What a needle co-chaperone asks of a three-helix minibinder

The most distinctive residue of this site is a phenylalanine midway along the target's first long helix, which the binder surrounds with side chains from a loop and from its third helix. The target is a type III secretion system needle protein co-chaperone of the EscG/YscG/SsaH family, from Pseudomonadota; the sequence used here may be only one domain of it. Co-chaperones of this kind help keep the needle protein from assembling too early inside the cell.

Target sequence: MSPPSFPRLIVELSFAAVSQRLRPEVKEILAALPDWIDDPQQLARCEAMLLYSLGRYRAAAKRLAKLSADDCVQLRGLVLMKTQQMPNSLTPPESCS

Starting binder, 69 residues: MLAEEILKRLLEFLEEHKDLPPKEDKRLRRIMERVAKASKENPENIFKSPELAKIYEEFMKKLEKKELQ

This is the structural model for those sequences.
Amino acid sequence: MSPPSFPRLIVELSFAAVSQRLRPEVKEILAALPDWIDDPQQLARCEAMLLYSLGRYRAAAKRLAKLSADDCVQLRGLVLMKTQQMPNSLTPPESCS
Amino acid sequence: MLAEEILKRLLEFLEEHKDLPPKEDKRLRRIMERVAKASKENPENIFKSPELAKIYEEFMKKLEKKELQ
């Protein structure tokens, strides 16, 4: 019922950019995100999603490691799957399943 | 939320809250313009991908909880 907050609107914009496969815009949002989102958990979630969309799977995993294991469960699964497919895969992200 | 609705809300925010530094305001407006153009050319929503839709719902739940605190 409250109007959407600015962080919510930024997250919405991020998903719109990802869904339209606008990679340069995704990169610009990612670079600006620390200036737009103050809450470290919301920031980490959005950074991880944007990094995942860019194919930056290990970087996405680093962001997700800042969050509790029950946070972003769907995204964690996708990131884990991708990091296990990389030729030089190291240990999985902090949270494994 | 449809891309057009998101962009309308962002534009309203920028008009009401002009606290962003000019550099960041320009960056955000440019991004909004590119997203708006792409959305007009491809009006499909983010829910065409079931995986993306699930991630979106997870994020919105977390944002809703924060707003209630």

That phenylalanine is the target's Phe15. In the starting model, the binder's Ile46, Leu52, Ile55, Tyr56 and Phe59 all pack against it. Nearby, the binder's helix 1, the loop after it and helix 2 meet a second greasy patch on the target, made of Phe6, Ile10, Leu13 and Trp36. Charge rings these patches: the target offers acids at Glu12, Glu25, Glu28, Asp35, Asp39 and Asp71, and bases at Arg8 and Arg45.

Every structure and every outcome on this page is computed by a structure prediction model; nothing has been confirmed at the bench. Each round changes two binder residues in the parent sequence, the best design so far. A variant becomes the new parent only if it is predicted to bind better; otherwise the next round returns to the same parent.

Round 1 is Ile31→Lys + Arg34→Val, both on the binder's helix 2. Ile31 packs on the target's Leu13, Glu25, Glu28 and Ile29, while Arg34 makes a salt bridge with the target's Glu25. The double variant's predicted grip on the target is looser than before. Lys31 gains a salt bridge with Glu28 but drops the nonpolar contacts, and Val34 still touches Glu25 without any charge to pair with it. The likely reason is that one salt bridge is merely traded for another while greasy contact is lost.

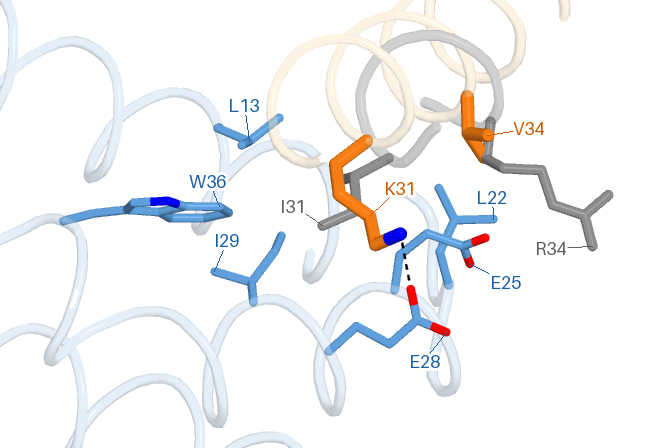
Close-up of Ile31→Lys + Arg34→Val, with the old side chains in gray, the new ones in orange and target residues including Glu25, Glu28 and Ile29 in blue. Only one of the repeated predictions is pictured each time, with dashes for its possible hydrogen bonds; the description keeps to bonds found in a majority of the models.

Round 2 is Glu24→Leu + Glu58→Met. Glu24, in the loop before helix 2, sits near the target's Asp35, like charge facing like. Glu58, on helix 3, packs on the target's Cys72 and Gln74, and its side chain hydrogen-bonds to the backbone of Val73 and Gln74. Of the two, the parent sequence and the variant, the better predicted binder is the parent. Leu24 now packs on Trp36, while Met58 only grazes Cys72 and makes no hydrogen bond. The pair was tested together, so the contacts do not say which mutation costs more.

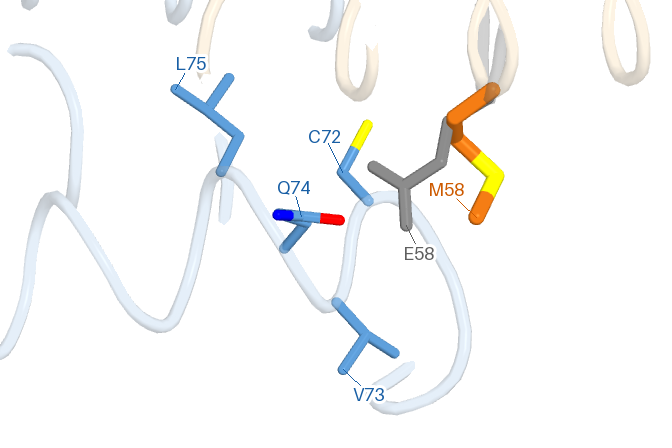
Close-up of Glu58→Met beside the target's Cys72, Val73, Gln74 and Leu75.

Round 3 is Ile46→Val + Ile55→Leu. Ile46, in the loop between helices 2 and 3, packs on the target's Phe15 and Ser19; Ile55, on helix 3, packs on Phe15, Leu75 and Leu78. The verdict on this variant is an equivalent binder, as far as the model can tell. Val46 has only light contact with Ser19 and Gln20, but Leu55 keeps all its partners and adds Gln74. Swapping one branched nonpolar side chain for another probably preserves most of the greasy contact.

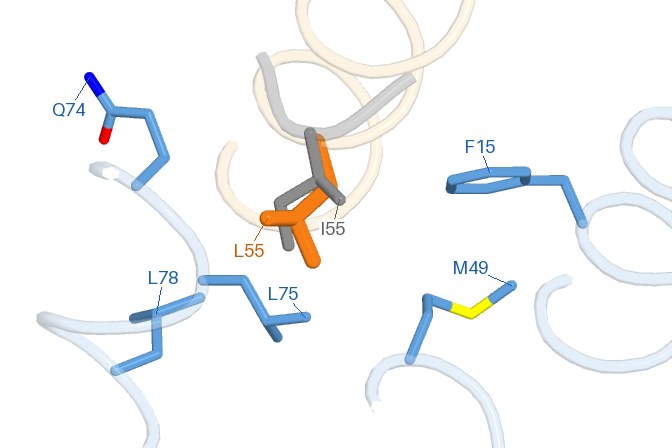
Close-up of Ile55→Leu among the target's Phe15, Met49, Gln74, Leu75 and Leu78.

Round 4 is Ala38→Asn + Tyr56→Ile. Ala38, late in helix 2, packs on the target's Gln20 and Leu22. Tyr56, on helix 3, packs on Phe15 and Glu12 and also hydrogen-bonds to Glu12. Once scored, the pair comes out as detrimental to predicted binding. Asn38 gains a hydrogen bond to Gln20, and Ile56 packs on Phe15 and Met49 but leaves Glu12 altogether. A plausible cause is the loss of tyrosine's hydroxyl, since isoleucine can offer Glu12 no hydrogen bond.

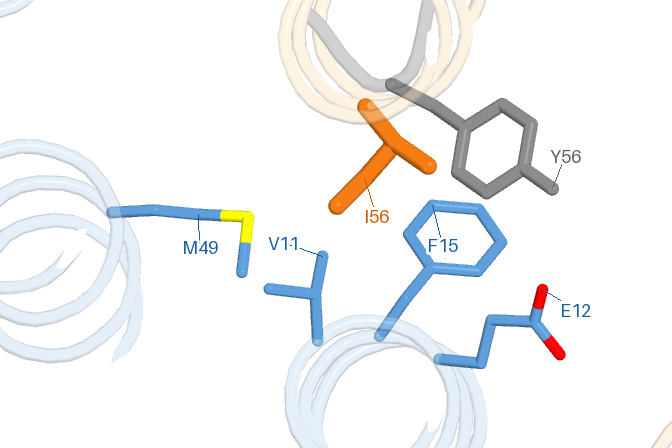
Close-up of Tyr56→Ile with the target's Val11, Glu12, Phe15 and Met49.

Round 5 is Leu10→Lys + Tyr56→Trp. Leu10, on helix 1, packs on the target's Phe6, Leu9 and Leu13; Tyr56 has the contacts described in round 4. From what the model says, this pair likely diminishes binding. Lys10 keeps only Leu9. Trp56 packs on Val11, Glu12 and Phe15, but its hydrogen bond to Glu12 is gone, as it was with isoleucine. Putting a charged side chain among nonpolar neighbors probably hurts too, though the two effects cannot be separated here.

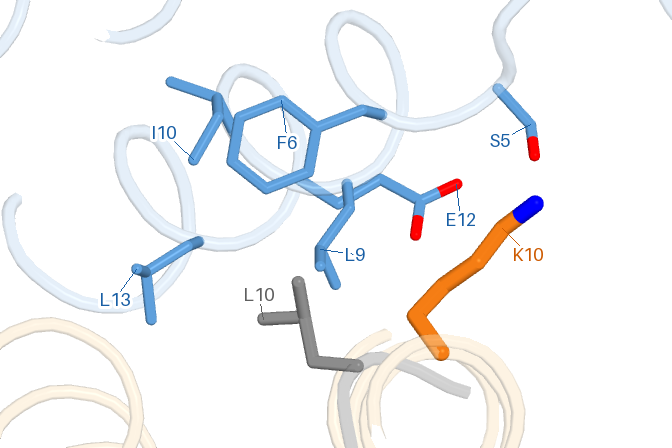
Close-up of Leu10→Lys near the target's Phe6, Leu9, Glu12 and Leu13.

Round 6 is Ile55→Val + Glu58→Ala, two neighbors on helix 3. Ile55 packs on the target's Phe15, Leu75 and Leu78, and Glu58 makes the Cys72, Val73 and Gln74 contacts given in round 2. The predicted grip on the target is no tighter or looser than before. Val55 still covers Phe15 and Leu75, whereas Ala58 has no steady contact at all. Glu58's contacts therefore look dispensable in this pairing, so their loss alone is a weak explanation for round 2.

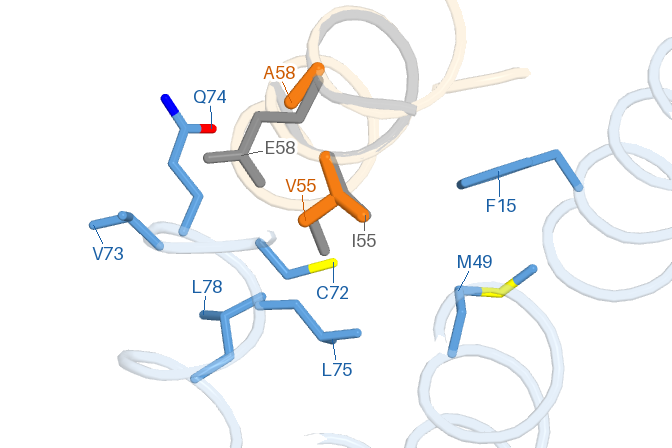
Close-up of Ile55→Val + Glu58→Ala, with the target's Phe15, Cys72, Gln74, Leu75 and Leu78 among the residues drawn.

Round 7 is Arg27→Tyr + Leu52→Ala. Arg27, at the start of helix 2, packs on the target's Ala32 and Trp36. Leu52, on helix 3, packs on Phe15, Val18 and Ser19. Of the two sequences, the parent is again the better predicted binder. Tyr27 finds no steady partner, and Ala52 is left with a faint touch on Phe15. Alanine is probably too small to fill leucine's place, but Tyr27 may share the blame.

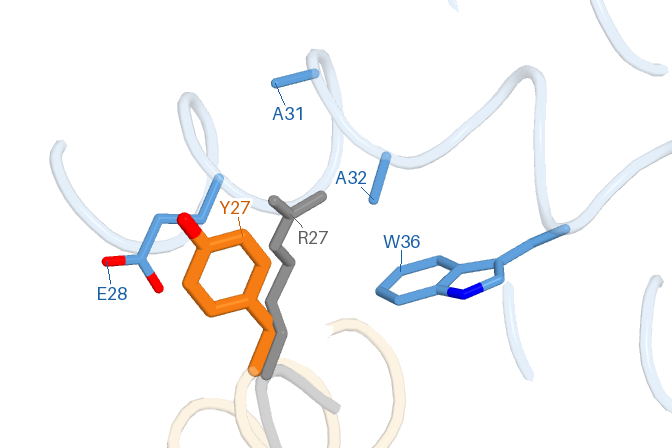
Close-up of Arg27→Tyr with the target's Glu28, Ala31, Ala32 and Trp36.

Round 8 is Arg9→Asn + Glu24→Gln. Arg9, on helix 1, has only slight contact with the target's Leu9, and Glu24 faces Asp35 with like charge. The verdict is an equivalent binder, by prediction. Asn9 lightly meets Pro4 and Leu9. Gln24 packs on Asp35 and hydrogen-bonds to Trp36. Removing the like charge looks sensible on paper, yet the contacts do not explain why it brings no visible gain here.

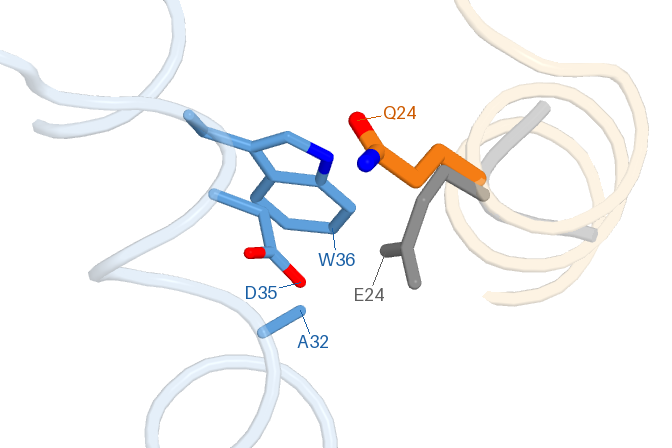
Close-up of Glu24→Gln beside the target's Ala32, Asp35 and Trp36.

Round 9 is Phe13→Tyr + Lys62→Ala. Phe13, on helix 1, packs on the target's Phe6. Lys62, on helix 3, packs on Arg45 and Asp71, with its positive charge close to that of Arg45. Scored by the model, the pair is inconsequential for binding. Tyr13 keeps its contact with Phe6, and Ala62 still packs on Arg45 but not on Asp71. Tyrosine retains the aromatic ring, which probably explains why that position tolerates the change.

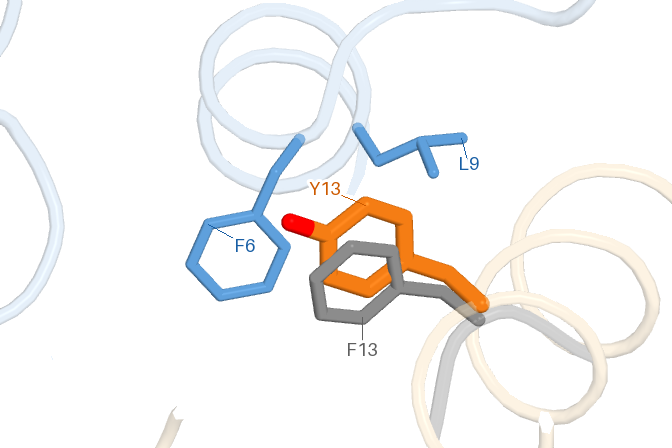
Close-up of Phe13→Tyr against the target's Phe6 and Leu9.

Round 10 is Leu28→Trp + Leu63→Val. Leu28, on helix 2, packs on the target's Phe6, Ile10 and Trp36. Leu63, on helix 3, packs on Arg8, Val11 and Gln42. From what the model says, the pair likely diminishes binding. Trp28 reaches Glu28, Ile29, Ala32 and Trp36 but loses Phe6 and Ile10, while Val63 keeps only Arg8. The bulkier ring may simply be too large to keep leucine's place in the greasy patch.

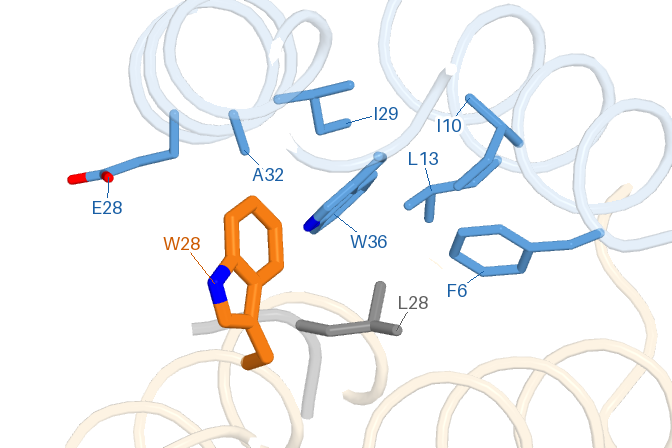
Close-up of Leu28→Trp with the target's Phe6, Ile10, Ile29, Ala32 and Trp36 among the residues drawn.

Round 11 is Leu20→Ser + Met60→Ile. Leu20, in the loop after helix 1, packs on the target's Phe6; Met60, on helix 3, packs on Arg8, Val11 and Glu12. The variant's predicted grip is neither tighter nor looser than before. Ser20 makes no steady contact and Ile60 keeps only Arg8. Elsewhere, the binder's Arg9 picks up a salt bridge with the target's Glu12, which may offset what is lost.

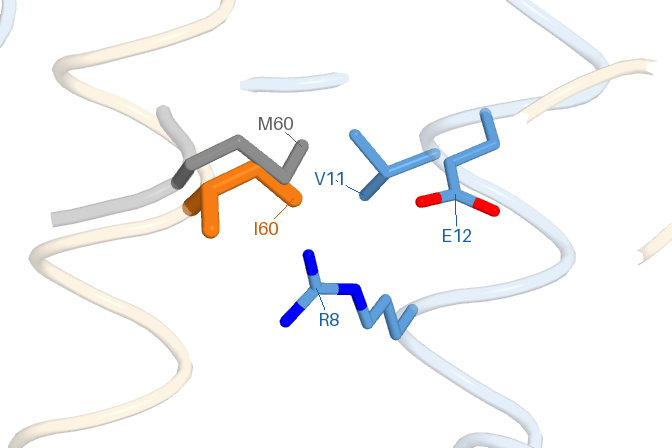
Close-up of Met60→Ile with the target's Arg8, Val11 and Glu12.

Round 12 is Leu28→Asn + Lys66→Tyr. Leu28 has the Phe6, Ile10 and Trp36 contacts described in round 10, and Lys66, near the end of helix 3, makes a salt bridge with the target's Asp39. Of the parent and the variant, the better predicted binder is the parent. Asn28 keeps only Trp36, while Tyr66 replaces the salt bridge with a hydrogen bond to Asp39. A polar side chain probably suits the greasy patch poorly, although the change at position 66 could also contribute.

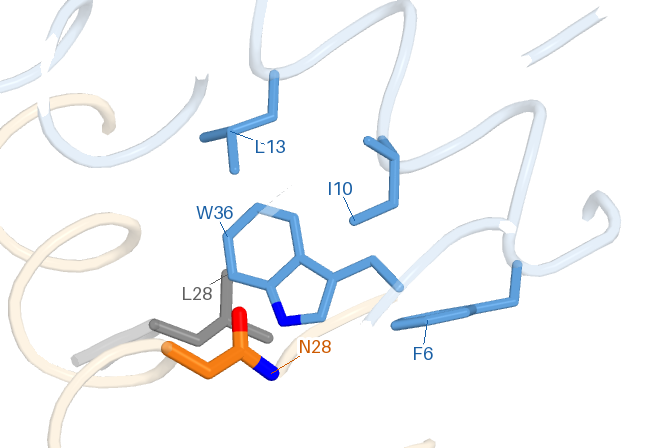
Close-up of Leu28→Asn with the target's Phe6, Ile10, Leu13 and Trp36.

Round 13 is Arg27→Lys + Met60→Gln. Arg27 packs on the target's Ala32 and Trp36, and Met60 on Arg8, Val11 and Glu12. The verdict on this entry is an equivalent binder, as predicted. Lys27 has just a slight contact with Glu28, and Gln60 exchanges its packing for a hydrogen bond to Glu12. The binder's Lys62 also gains a salt bridge with Asp71. These new polar contacts may balance the lost packing.

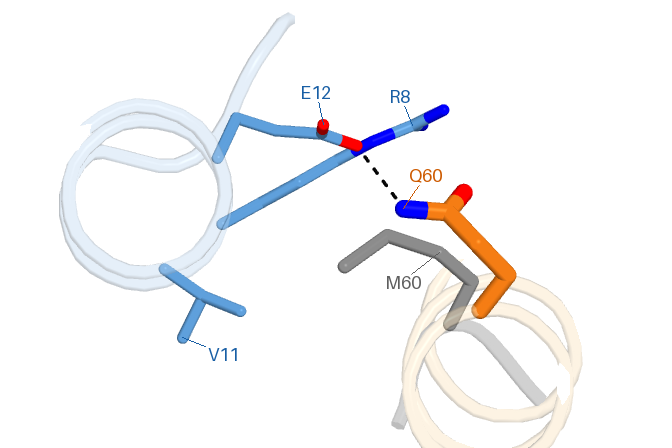
Close-up of Met60→Gln with the target's Arg8, Val11 and Glu12.

Round 14 is Ile46→Met + Leu63→Val. Ile46 packs on the target's Phe15 and Ser19, and Leu63 on Arg8, Val11 and Gln42. Scored by the model, the pair is beneficial to binding, and both mutations pass into the parent sequence. Met46 still packs on Phe15 and Val63 on Arg8, but the tally of contacts shrinks, so it does not explain the gain. Leu63→Val also appeared in round 10, so it evidently does not guarantee a better result.

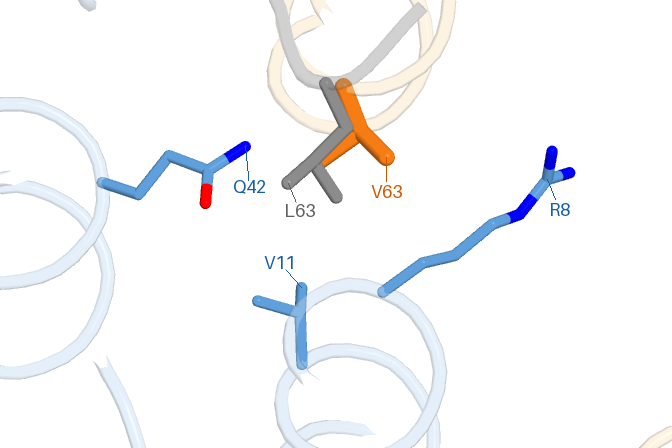
Close-up of Leu63→Val with the target's Arg8, Val11 and Gln42.

Round 15 is Phe59→Leu + Val63→Ala, on helix 3 of the new parent. Phe59 packs on the target's Phe15, Arg45, Met49, Cys72 and Leu75; Val63 packs on Arg8. From what the model says, the pair likely diminishes binding by a wide margin. Leu59 loses Phe15, Cys72 and Leu75, and Ala63 barely reaches Gln42. The loss of the large aromatic ring is the likelier cause, but the smaller residue at 63 was changed with it.

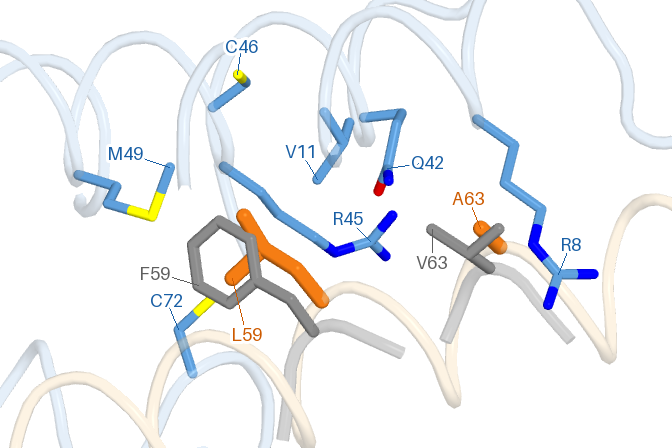
Close-up of Phe59→Leu + Val63→Ala, with the target's Arg8, Gln42, Arg45, Met49 and Cys72 among the residues drawn.

Round 16 is Arg9→His + Glu24→Asn. In this parent, Arg9 packs on the target's Leu9, and Glu24 hydrogen-bonds to Trp36 while still lying close to the like-charged Asp35. The variant's predicted grip on the target is tighter than before, and both mutations are carried forward. His9 packs on Pro4 and Glu12 and hydrogen-bonds to Glu12. Asn24 has no steady contact, but the binder's Arg27 now forms a salt bridge with Asp35. Removing a negative charge near Asp35 may help, alongside the new Glu12 contact.

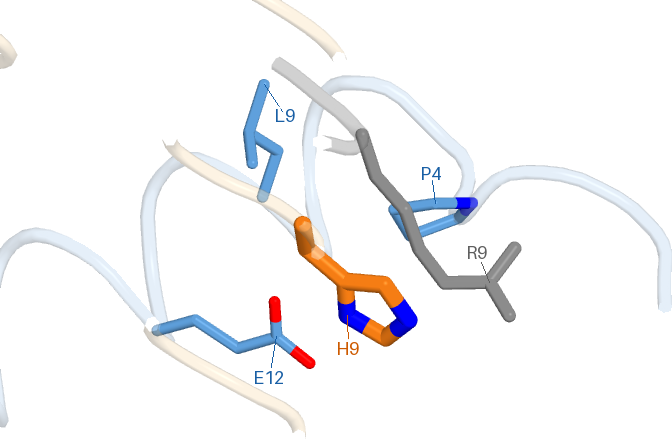
Close-up of Arg9→His with the target's Pro4, Leu9 and Glu12.

Round 17 is Ser39→Ile + Glu51→Leu. Ser39, at the end of helix 2, lightly touches the target's Ala16 and Gln20. Glu51, at the start of helix 3, packs on Leu78. Of the two, the better predicted binder is the variant, and both mutations join the parent sequence. Ile39 touches the same two residues as lightly as serine did, and Leu51 has only slight contact with Gln74 and Leu78. The direct contacts do not account for the improvement.

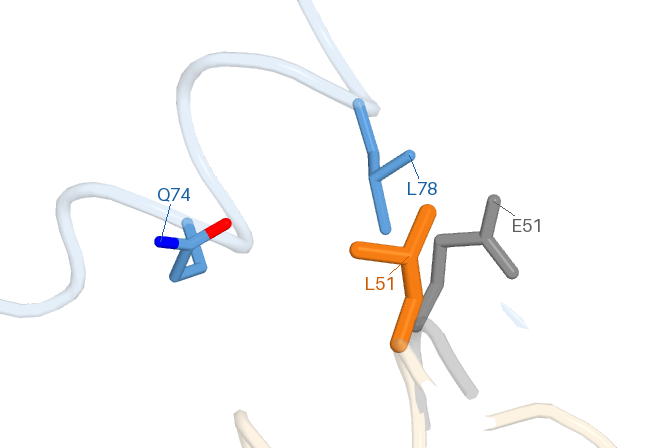
Close-up of Glu51→Leu with the target's Gln74 and Leu78.

Round 18 is Leu10→Arg + Val35→Leu. Leu10 now makes only light contact with the target's Leu9 and Leu13, and Val35, on helix 2, packs on Leu13, Ala16 and Ala17. The verdict is a badly impaired binder, by prediction. Arg10 barely meets Leu9 and Glu12, while Leu35 keeps all of valine's partners. The binder's His9 also loses its hydrogen bond to Glu12. As with lysine in round 5, a positive charge in a nonpolar setting is a likely cause, though not an isolated one.

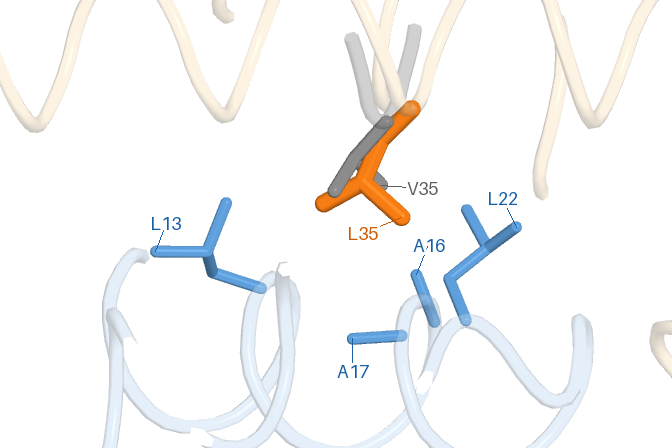
Close-up of Val35→Leu with the target's Leu13, Ala16, Ala17 and Leu22.

The best design overall is therefore the parent sequence left by round 17. It carries Arg9→His, Glu24→Asn, Ser39→Ile, Ile46→Met, Glu51→Leu and Leu63→Val, and is predicted to bind far better than the starting design.

Final binder: MLAEEILKHLLEFLEEHKDLPPKNDKRLRRIMERVAKAIKENPENMFKSPLLAKIYEEFMKKVEKKELQ

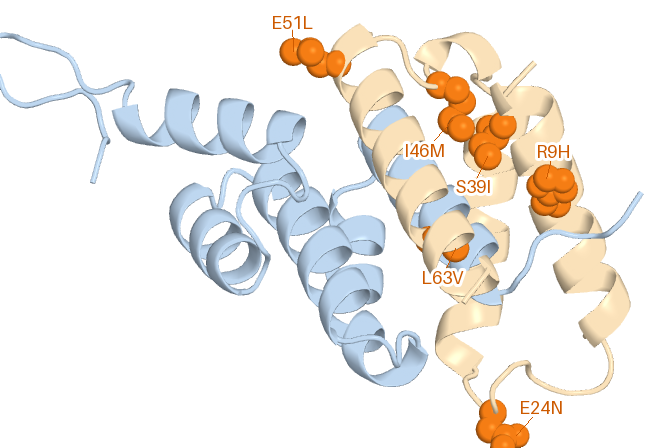
The whole final complex, with the target in pale blue, the binder in pale orange and the side chains that differ from the start as orange spheres.

What this target wants from a binder, as far as the predictions go, is first a nonpolar surface over Phe15. Phe59 should stay a large aromatic and Leu52 a full-sized nonpolar residue, since shrinking either one featured in a losing pair. Position 55 is more forgiving: isoleucine, leucine and valine all appear to serve. At position 46, methionine came in with a gain and valine with no change. Tyr56 is best kept, because both isoleucine and tryptophan featured in losing pairs, even though the final model no longer shows its hydrogen bond to Glu12.

Around Phe6 and Trp36, the predictions favor leucine at 28 over either tryptophan or asparagine, and a nonpolar residue at 10, where lysine and arginine both accompanied losses. Position 13 accepts phenylalanine or tyrosine.

Charge works best at the rim, matched to its opposite. Arg30 and Arg34 face Glu28 and Glu25, and Arg27 pairs with Asp35 in the final model. At position 24, near Asp35, an uncharged polar residue looks safest: asparagine came with a gain and glutamine with no change, while leucine was in a losing pair. Histidine at 9 gives Glu12 a partner. Position 60 tolerates several side chains, and position 58 seems to tolerate alanine.

The things to avoid are positive charge at position 10, small residues where leucine or phenylalanine covers Phe15, and negative charge facing Asp35. Since mutations were always tested in pairs, each of these lessons is a lead to test singly, not a settled rule.